# A minibinder meets a KaiC-like domain

Our target is a KaiC-like domain-containing protein from Halobacteriales, possibly just one domain of it: MQSVIDRLDGVTTLLLCGSCARTDELCGRLLAEGGAAGRTVLWVSFGQSPSECLDDTVAADADRAVLAVGTTPAGERDDDVTVEVISTPSDLAALGIKLSQFIAETDGELTVCFDSLTELLGHVAVETAYEFLHTVTRQCYLADARAHFHLDPAAHDVQTVASITSLCDARVDLDSTPPVRVRNDR

Our starting design is a minibinder of 64 residues: RFRLTDKSLKKLFRFILERGDTEALFDLMAFAATKKDEEADEKFLEYLSKKLGVSTEKLKAIIA

Modelled complex:
């Protein structure tokens, strides 16, 4: 695990493939990474309870926010967590504008967990998702906002996975060889 | 006088996304994040008009 983390030094946008326990551990470590003060964690969640994802952050001294996509808020709401709801999963305009506002309004370090691109691709065409992600990854890069995007590569054809991979600075698939690929054309 | 409301920005987003113009889409998302005044809104619409090759009158109709 630490050798994977070391390979991701300087990576802004990461495609995080698979759903095994080691992938979940890596996600948690990425959300815990960063400075002690003035950092924010933003979770973009399709179809999950907002509180479940943020329970995995080991350095829970960050400001925490959730964009809940296609979910009805349920269960307990923590006053310390900002929650916004986008009721229509295919409404990329609402998602894109809200995400851009979050990136611009965060004064410190920002880490984004996008969970998941597989869910997004269930609601929009691949070409549409590609263009949207192209824009989002560029915004993250220019703002130095670290972001990882979850994808189940087994749920999509090889061309779809390759196209999305090309938008990120790196890809991790802990079940592949090599498990880490860092793009060299930044 | 002219203003780009949140509703207007969403209509522009959909229009630009359907055209597949990722550069213009990036510029719109960055603009939406900064919440500008009337002058900034008009300047941005003129900028989009030039970038997309679409008249400001047509863009105003799209967001009406």
């Amino acid at each position: 695990m630490q050798s994977v983390i070391d390979r991701l030094d300087g990576v802004t946008t990461l495609l995080l493939c698979g759903s095994c326990a080691r992938t979940d551990e890596l996600c948690g470590r990425l959300l815990a990474e960063g400075g002690a003060a003035g950092r924010t964690v933003l979770w973009v969640s399709f179809g999950q309870s907002p509180s479940e994802c943020l329970d995995d952050t080991v350095a829970a001294d960050a400001d925490r926010a959730v964009l809940a996509v296609g979910t009805t808020p349920a269960g307990e709401r923590d006053d310390d967590v900002t929650v916004e709801v986008i009721s229509t999963p295919s409404d990329l305009a609402a998602l894109g504008i809200k995400l851009s506002q979050f990136i611009a309004e965060t004064d410190g370090e920002l880490t984004v967990c996008f969970d998941s691109l597989t869910e997004l691709l269930g609601h929009v065409a691949v070409e549409t998702a590609y263009e949207f992600l192209h824009t989002v990854t560029r915004q993250c890069y220019l703002a130095d906002a670290r972001a990882h995007f979850h994808l189940d590569p087994a749920a999509h054809d090889v061309q779809t996975v390759a196209s999305i991979t090309s938008l990120c600075d790196a890809r991790v698939d802990l079940d592949s060889t090599p498990p880490v690929r860092v793009r060299n054309d930044r | 006088r002219f203003r780009l409301t949140d509703k207007s920005l969403k209509k522009l987003f959909r229009f630009i996304l359907e055209r597949g113009d990722t550069e213009a889409l990036f510029d719109l998302m960055a603009f939406a994040a900064t919440k500008k005044d009337e002058e900034a809104d008009e300047k941005f619409l003129e900028y989009l008009s030039k970038k997309l090759g679409v008249s400001t009158e047509k863009l105003k109709a799209i967001i009406a």

The site is mostly helical, with one stretch around target A93, I97 and S100 and another running from T128 to L142. From the binder's first helix, K10 and F13 lie against target A93 and its neighbours, and L17 meets T128. From its second helix, F26 rests among target T135, R138, Q139 and L142, M29 spans both stretches, and E23 forms a salt bridge with R138. Throughout, residues numbered above 90 are the target's, and the rest are the binder's.

Every structure here, and the effect of every substitution, is computed rather than measured. We compare each mutant with the parent sequence, meaning the best design so far.

## The second helix and the loop beyond it

With A33G, predicted binding improves. The alanine sits against target S100, whereas glycine only grazes S100, Q101 and A104. Elsewhere, binder L9 and K10 gain contact with I97, and M29 gains a backbone hydrogen bond with S100. Removing a methyl group may let the helices settle closer together. We carry G33 forward.

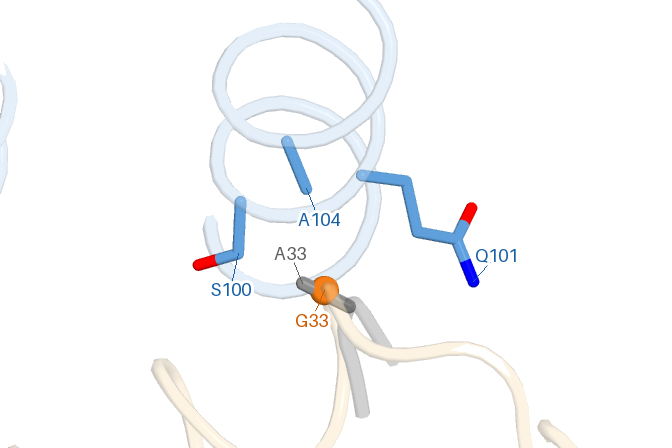
A33G beside target S100, Q101 and A104, with the old side chain in gray, the new in orange and target residues in blue. Each close-up shows one of several predicted models, with close polar atoms joined by dashes; the discussion ignores those that don't recur across predictions.

Given K36R, the model would expect diminished binding. The lysine sits in a loop and just brushes target Q101. Arginine keeps the positive charge, yet the mutant cannot be placed reliably on the target, and so light a contact does not explain why. We keep K36.

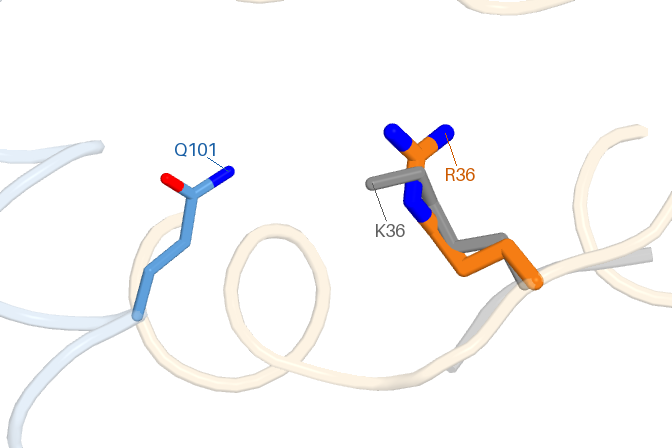
K36R and target Q101.

Following L25G, the modelled complex shows severely impaired binding. This leucine only skims target E131 and T135, but without it the binder's position becomes uncertain. Glycine removes a hydrophobic side chain and loosens the backbone, so the cost may lie in the stability of the second helix. L25 stays.

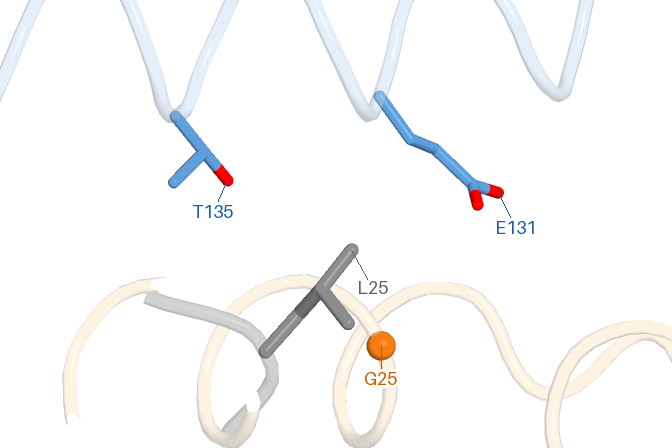
L25G with target E131 and T135.

## Across the face of both helices

With F13W and M29D together, predicted binding weakens sharply. In the parent sequence, F13 lies against target L92 and A93, while M29 contacts G96, T135 and Q139. The mutant has no dependable placement. Tryptophan may be too bulky, and aspartate may bury a charge in the middle of the interface, but we cannot separate their effects. We take neither.

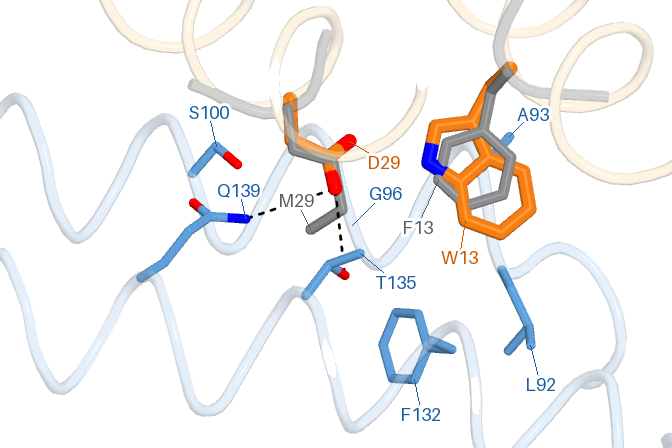
F13W and M29D among target L92, A93, G96, S100, F132, T135 and Q139.

Given K10L and F26V, the model would expect weaker binding. K10 lies along target A93, A94 and I97, and the F26 ring spreads from T135 to L142. The new contacts are uncertain. Valine probably cannot cover what the ring covers, though either substitution could be responsible. The parent sequence stands.

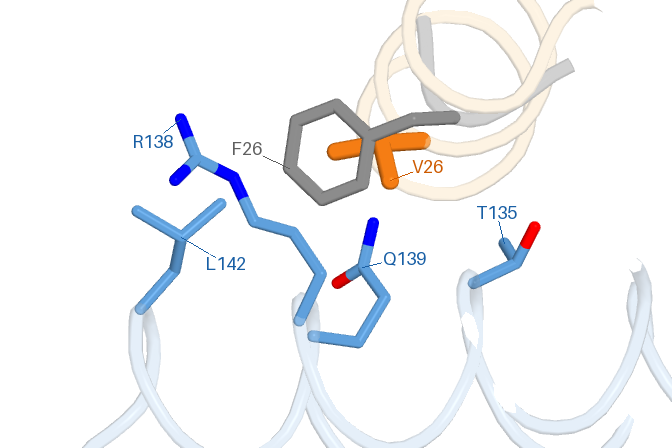
F26V facing target T135, R138, Q139 and L142.

Following L17N, the complex is predicted to bind less well. In the parent sequence, this first-helix leucine makes only glancing contact with target T128 and E131. Asparagine is similar in size but polar and less comfortable in a helix, which may be why the model finds no convincing arrangement. We set it aside.

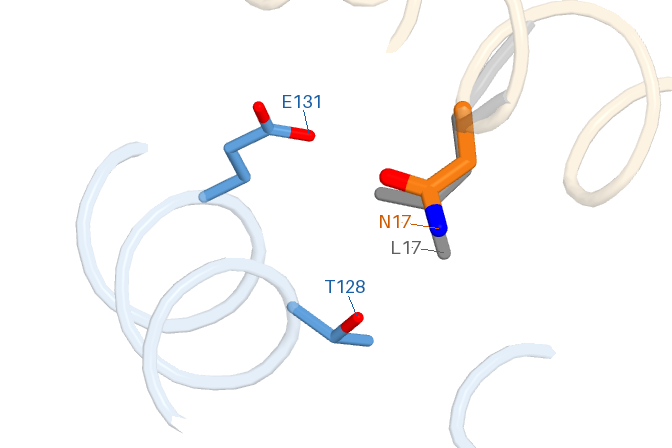
L17N, overlaid on the earlier design's pose, near target T128 and E131.

With A32D, computed binding falls steeply. The alanine, on the second helix, presents its methyl group to target I97. We have no trustworthy geometry for the aspartate, but a carboxylate there would presumably shed water with only a hydrocarbon for a partner. A32 remains.

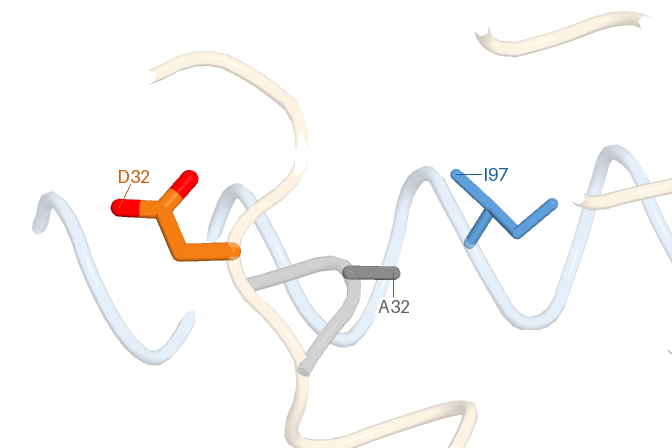
A32D, overlaid on the earlier design's pose, beside target I97.

Given R14Q and L25E, the model would expect greatly diminished binding. R14, on the first helix, forms a salt bridge with target D91, and L25 sits at the edge of E131 and T135. The mutant's placement is unresolved. Glutamine gives up the charge pairing, and glutamate could repel E131, so either or both may be at fault. We drop the pair.

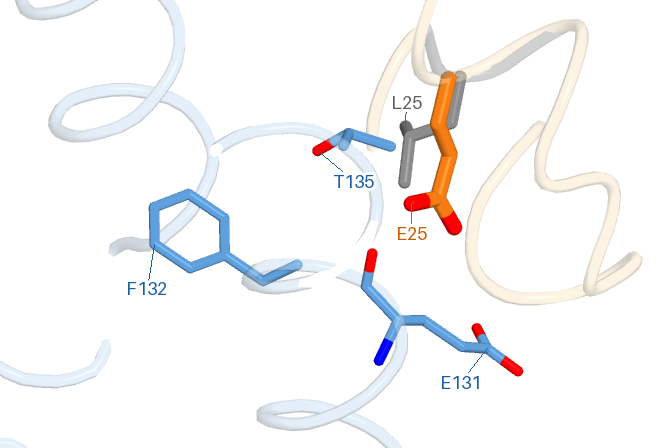
L25E, overlaid on the earlier design's pose, with target E131, F132 and T135.

## Along the first helix

Following L9V, the modelled complex shows badly impaired binding. The leucine reaches target I97, while the valine mutant yields no reliable contacts. Valine is shorter and branches next to the backbone, so it may both fall short of I97 and weaken the helix. We keep the leucine.

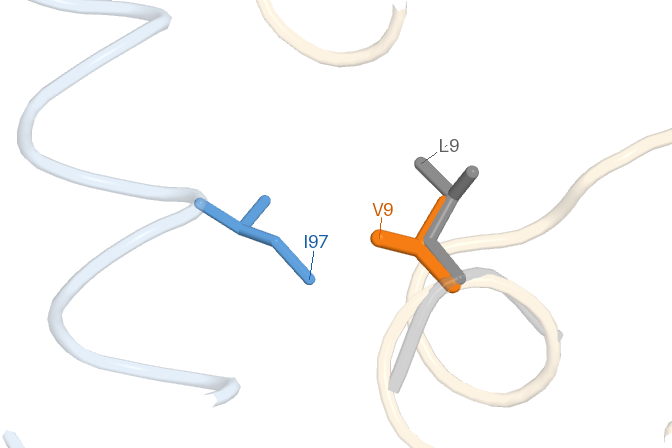
L9V, overlaid on the earlier design's pose, next to target I97.

With L17A, predicted binding weakens greatly. The leucine's light touch on target T128 and E131 hardly accounts for such a loss, and the mutant cannot be positioned with any assurance. Alanine suits a helix well, so the likelier thread linking it to L17N is the loss of hydrophobic bulk. The parent sequence is unchanged.

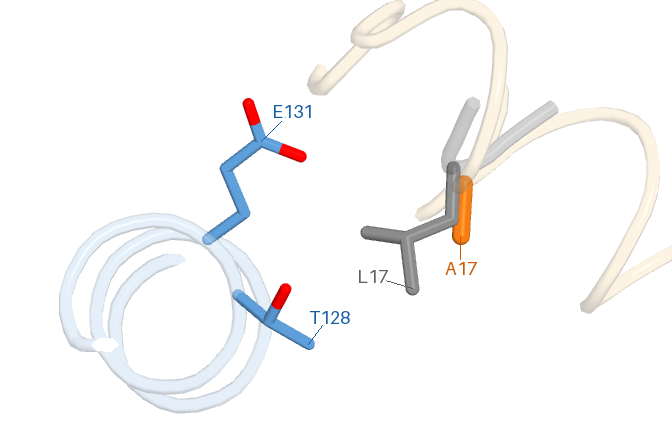
L17A near target T128 and E131.

Given L9F, the model would expect much poorer binding. Again, the defined contact with target I97 gives way to an uncertain complex. Since a smaller and a larger hydrophobic residue both fare badly, the position seems to need leucine's particular shape. L9 stays.

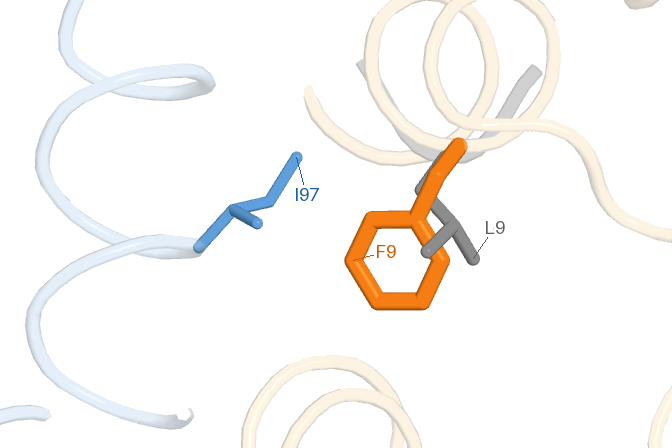
L9F beside target I97.

Following L17M, the modelled complex shows improved binding. Where leucine merely skirts target T128 and E131, methionine settles against E131 and F132. Its longer, flexible chain apparently keeps the hydrophobic bulk that asparagine and alanine lack, while reaching toward an aromatic partner. M17 joins the parent sequence.

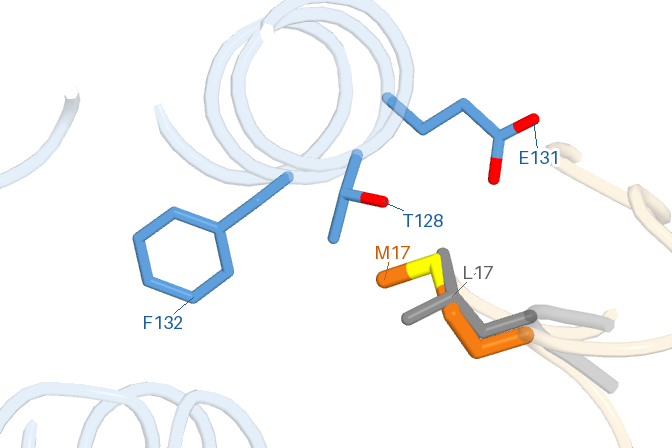
L17M with target T128, E131 and F132.

With D6N, computed binding drops sharply. Aspartate and asparagine both form a hydrogen bond with target Q101, so that contact does not explain the result. The missing negative charge may matter. Binder F13 also loses a contact with target F132, though we cannot assign the loss in predicted binding to that. We keep D6.

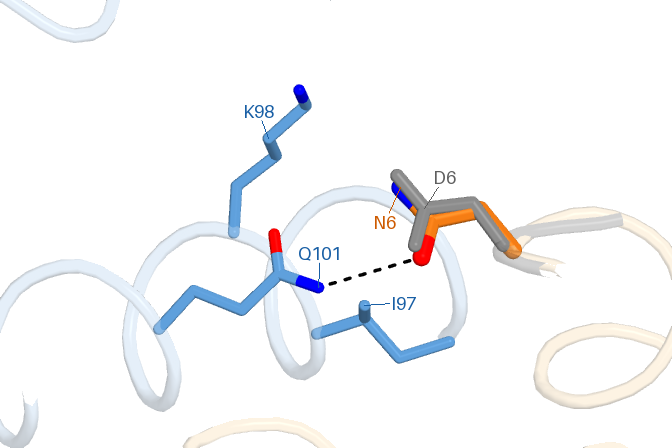
D6N near target I97, K98 and Q101.

Given K10E, the model would expect stronger binding. Lysine lies against target A93, A94 and I97. Glutamate keeps the two alanines, lets go of I97 and brings a negative charge close to the equally negative D91. These contacts offer no explanation for the gain, but we carry E10 forward.

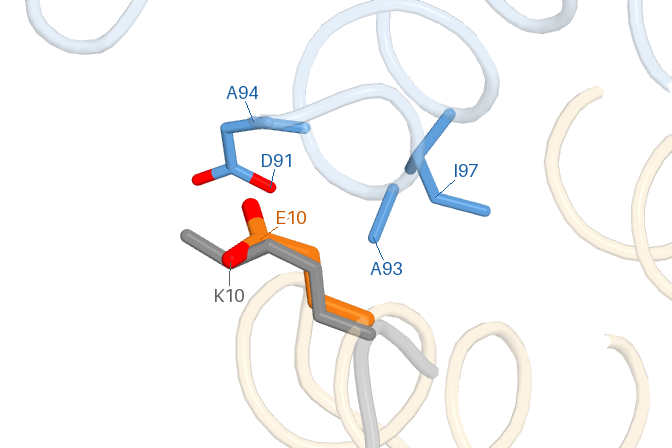
K10E among target D91, A93, A94 and I97.

## Opposite target Q139

Following A30E, the modelled complex shows essentially unchanged binding. On the second helix, alanine just reaches target Q139, and glutamate brushes both Q139 and L142. There seems to be room for the longer side chain, but it makes no firm interaction. We stay with the parent sequence.

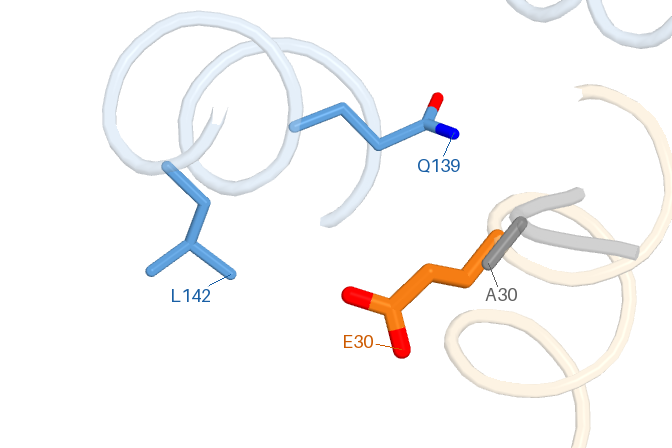
A30E beside target Q139 and L142.

With M29L and A30E together, predicted binding improves. In the parent sequence, M29 lies against target G96 and Q139, with backbone hydrogen bonds to S100 and Q139. Leucine adds contact with I97 and T135 and keeps the bond to S100, while the hydrogen bond to Q139 now comes from E30. Elsewhere, binder E10 gains contact with I97, and F13 parts from F132. Since A30E alone changes little, leucine probably drives the gain, perhaps with help from the glutamate. We keep both.

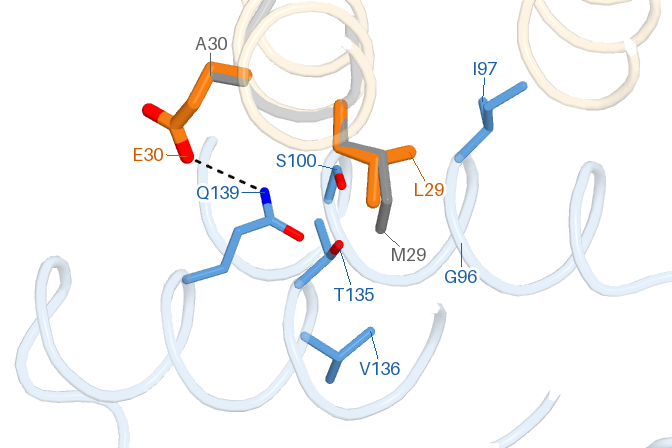
M29L and A30E among target G96, I97, S100, T135, V136 and Q139.

## The interface as a whole

That mutant is our best design, carrying K10E, L17M, M29L, A30E and A33G: RFRLTDKSLEKLFRFIMERGDTEALFDLLEFAGTKKDEEADEKFLEYLSKKLGVSTEKLKAIIA

It is predicted to bind far better than the starting design, and its interface is modelled with confidence.

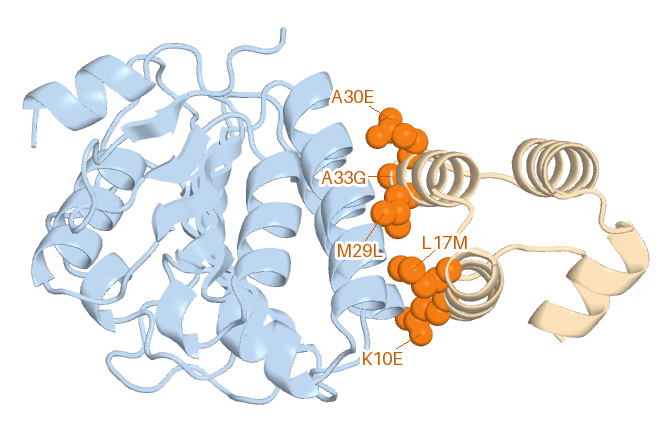
The final complex, with the target in pale blue, the binder in pale orange and side chains that differ from the start as orange spheres.

So what does this target want from a binder? The predictions favor a closely fitted hydrophobic centre: L9 and A32 against target I97, a leucine at 29 bridging I97 and T135, and a long, flexible methionine at 17 reaching F132. L25 backs these up at T135, and glycine is preferred to alanine at 33. The rings of F13 and F26 cover the patches around target A93 and Q139, though neither is varied on its own.

Around that centre, the favored design pairs D6 with target Q101, R14 with D91, E23 with R138 and E30 with Q139. Among these, the evidence is clearest for aspartate at 6. Glutamate is also preferred to lysine at 10, for reasons the contacts leave open.

The predictions argue against valine or phenylalanine at 9, a small or polar residue at 17, glycine at 25, aspartate at 32, asparagine at 6 and arginine at 36. Acidic residues at 25 and 29 look risky too, although we see each only alongside another substitution.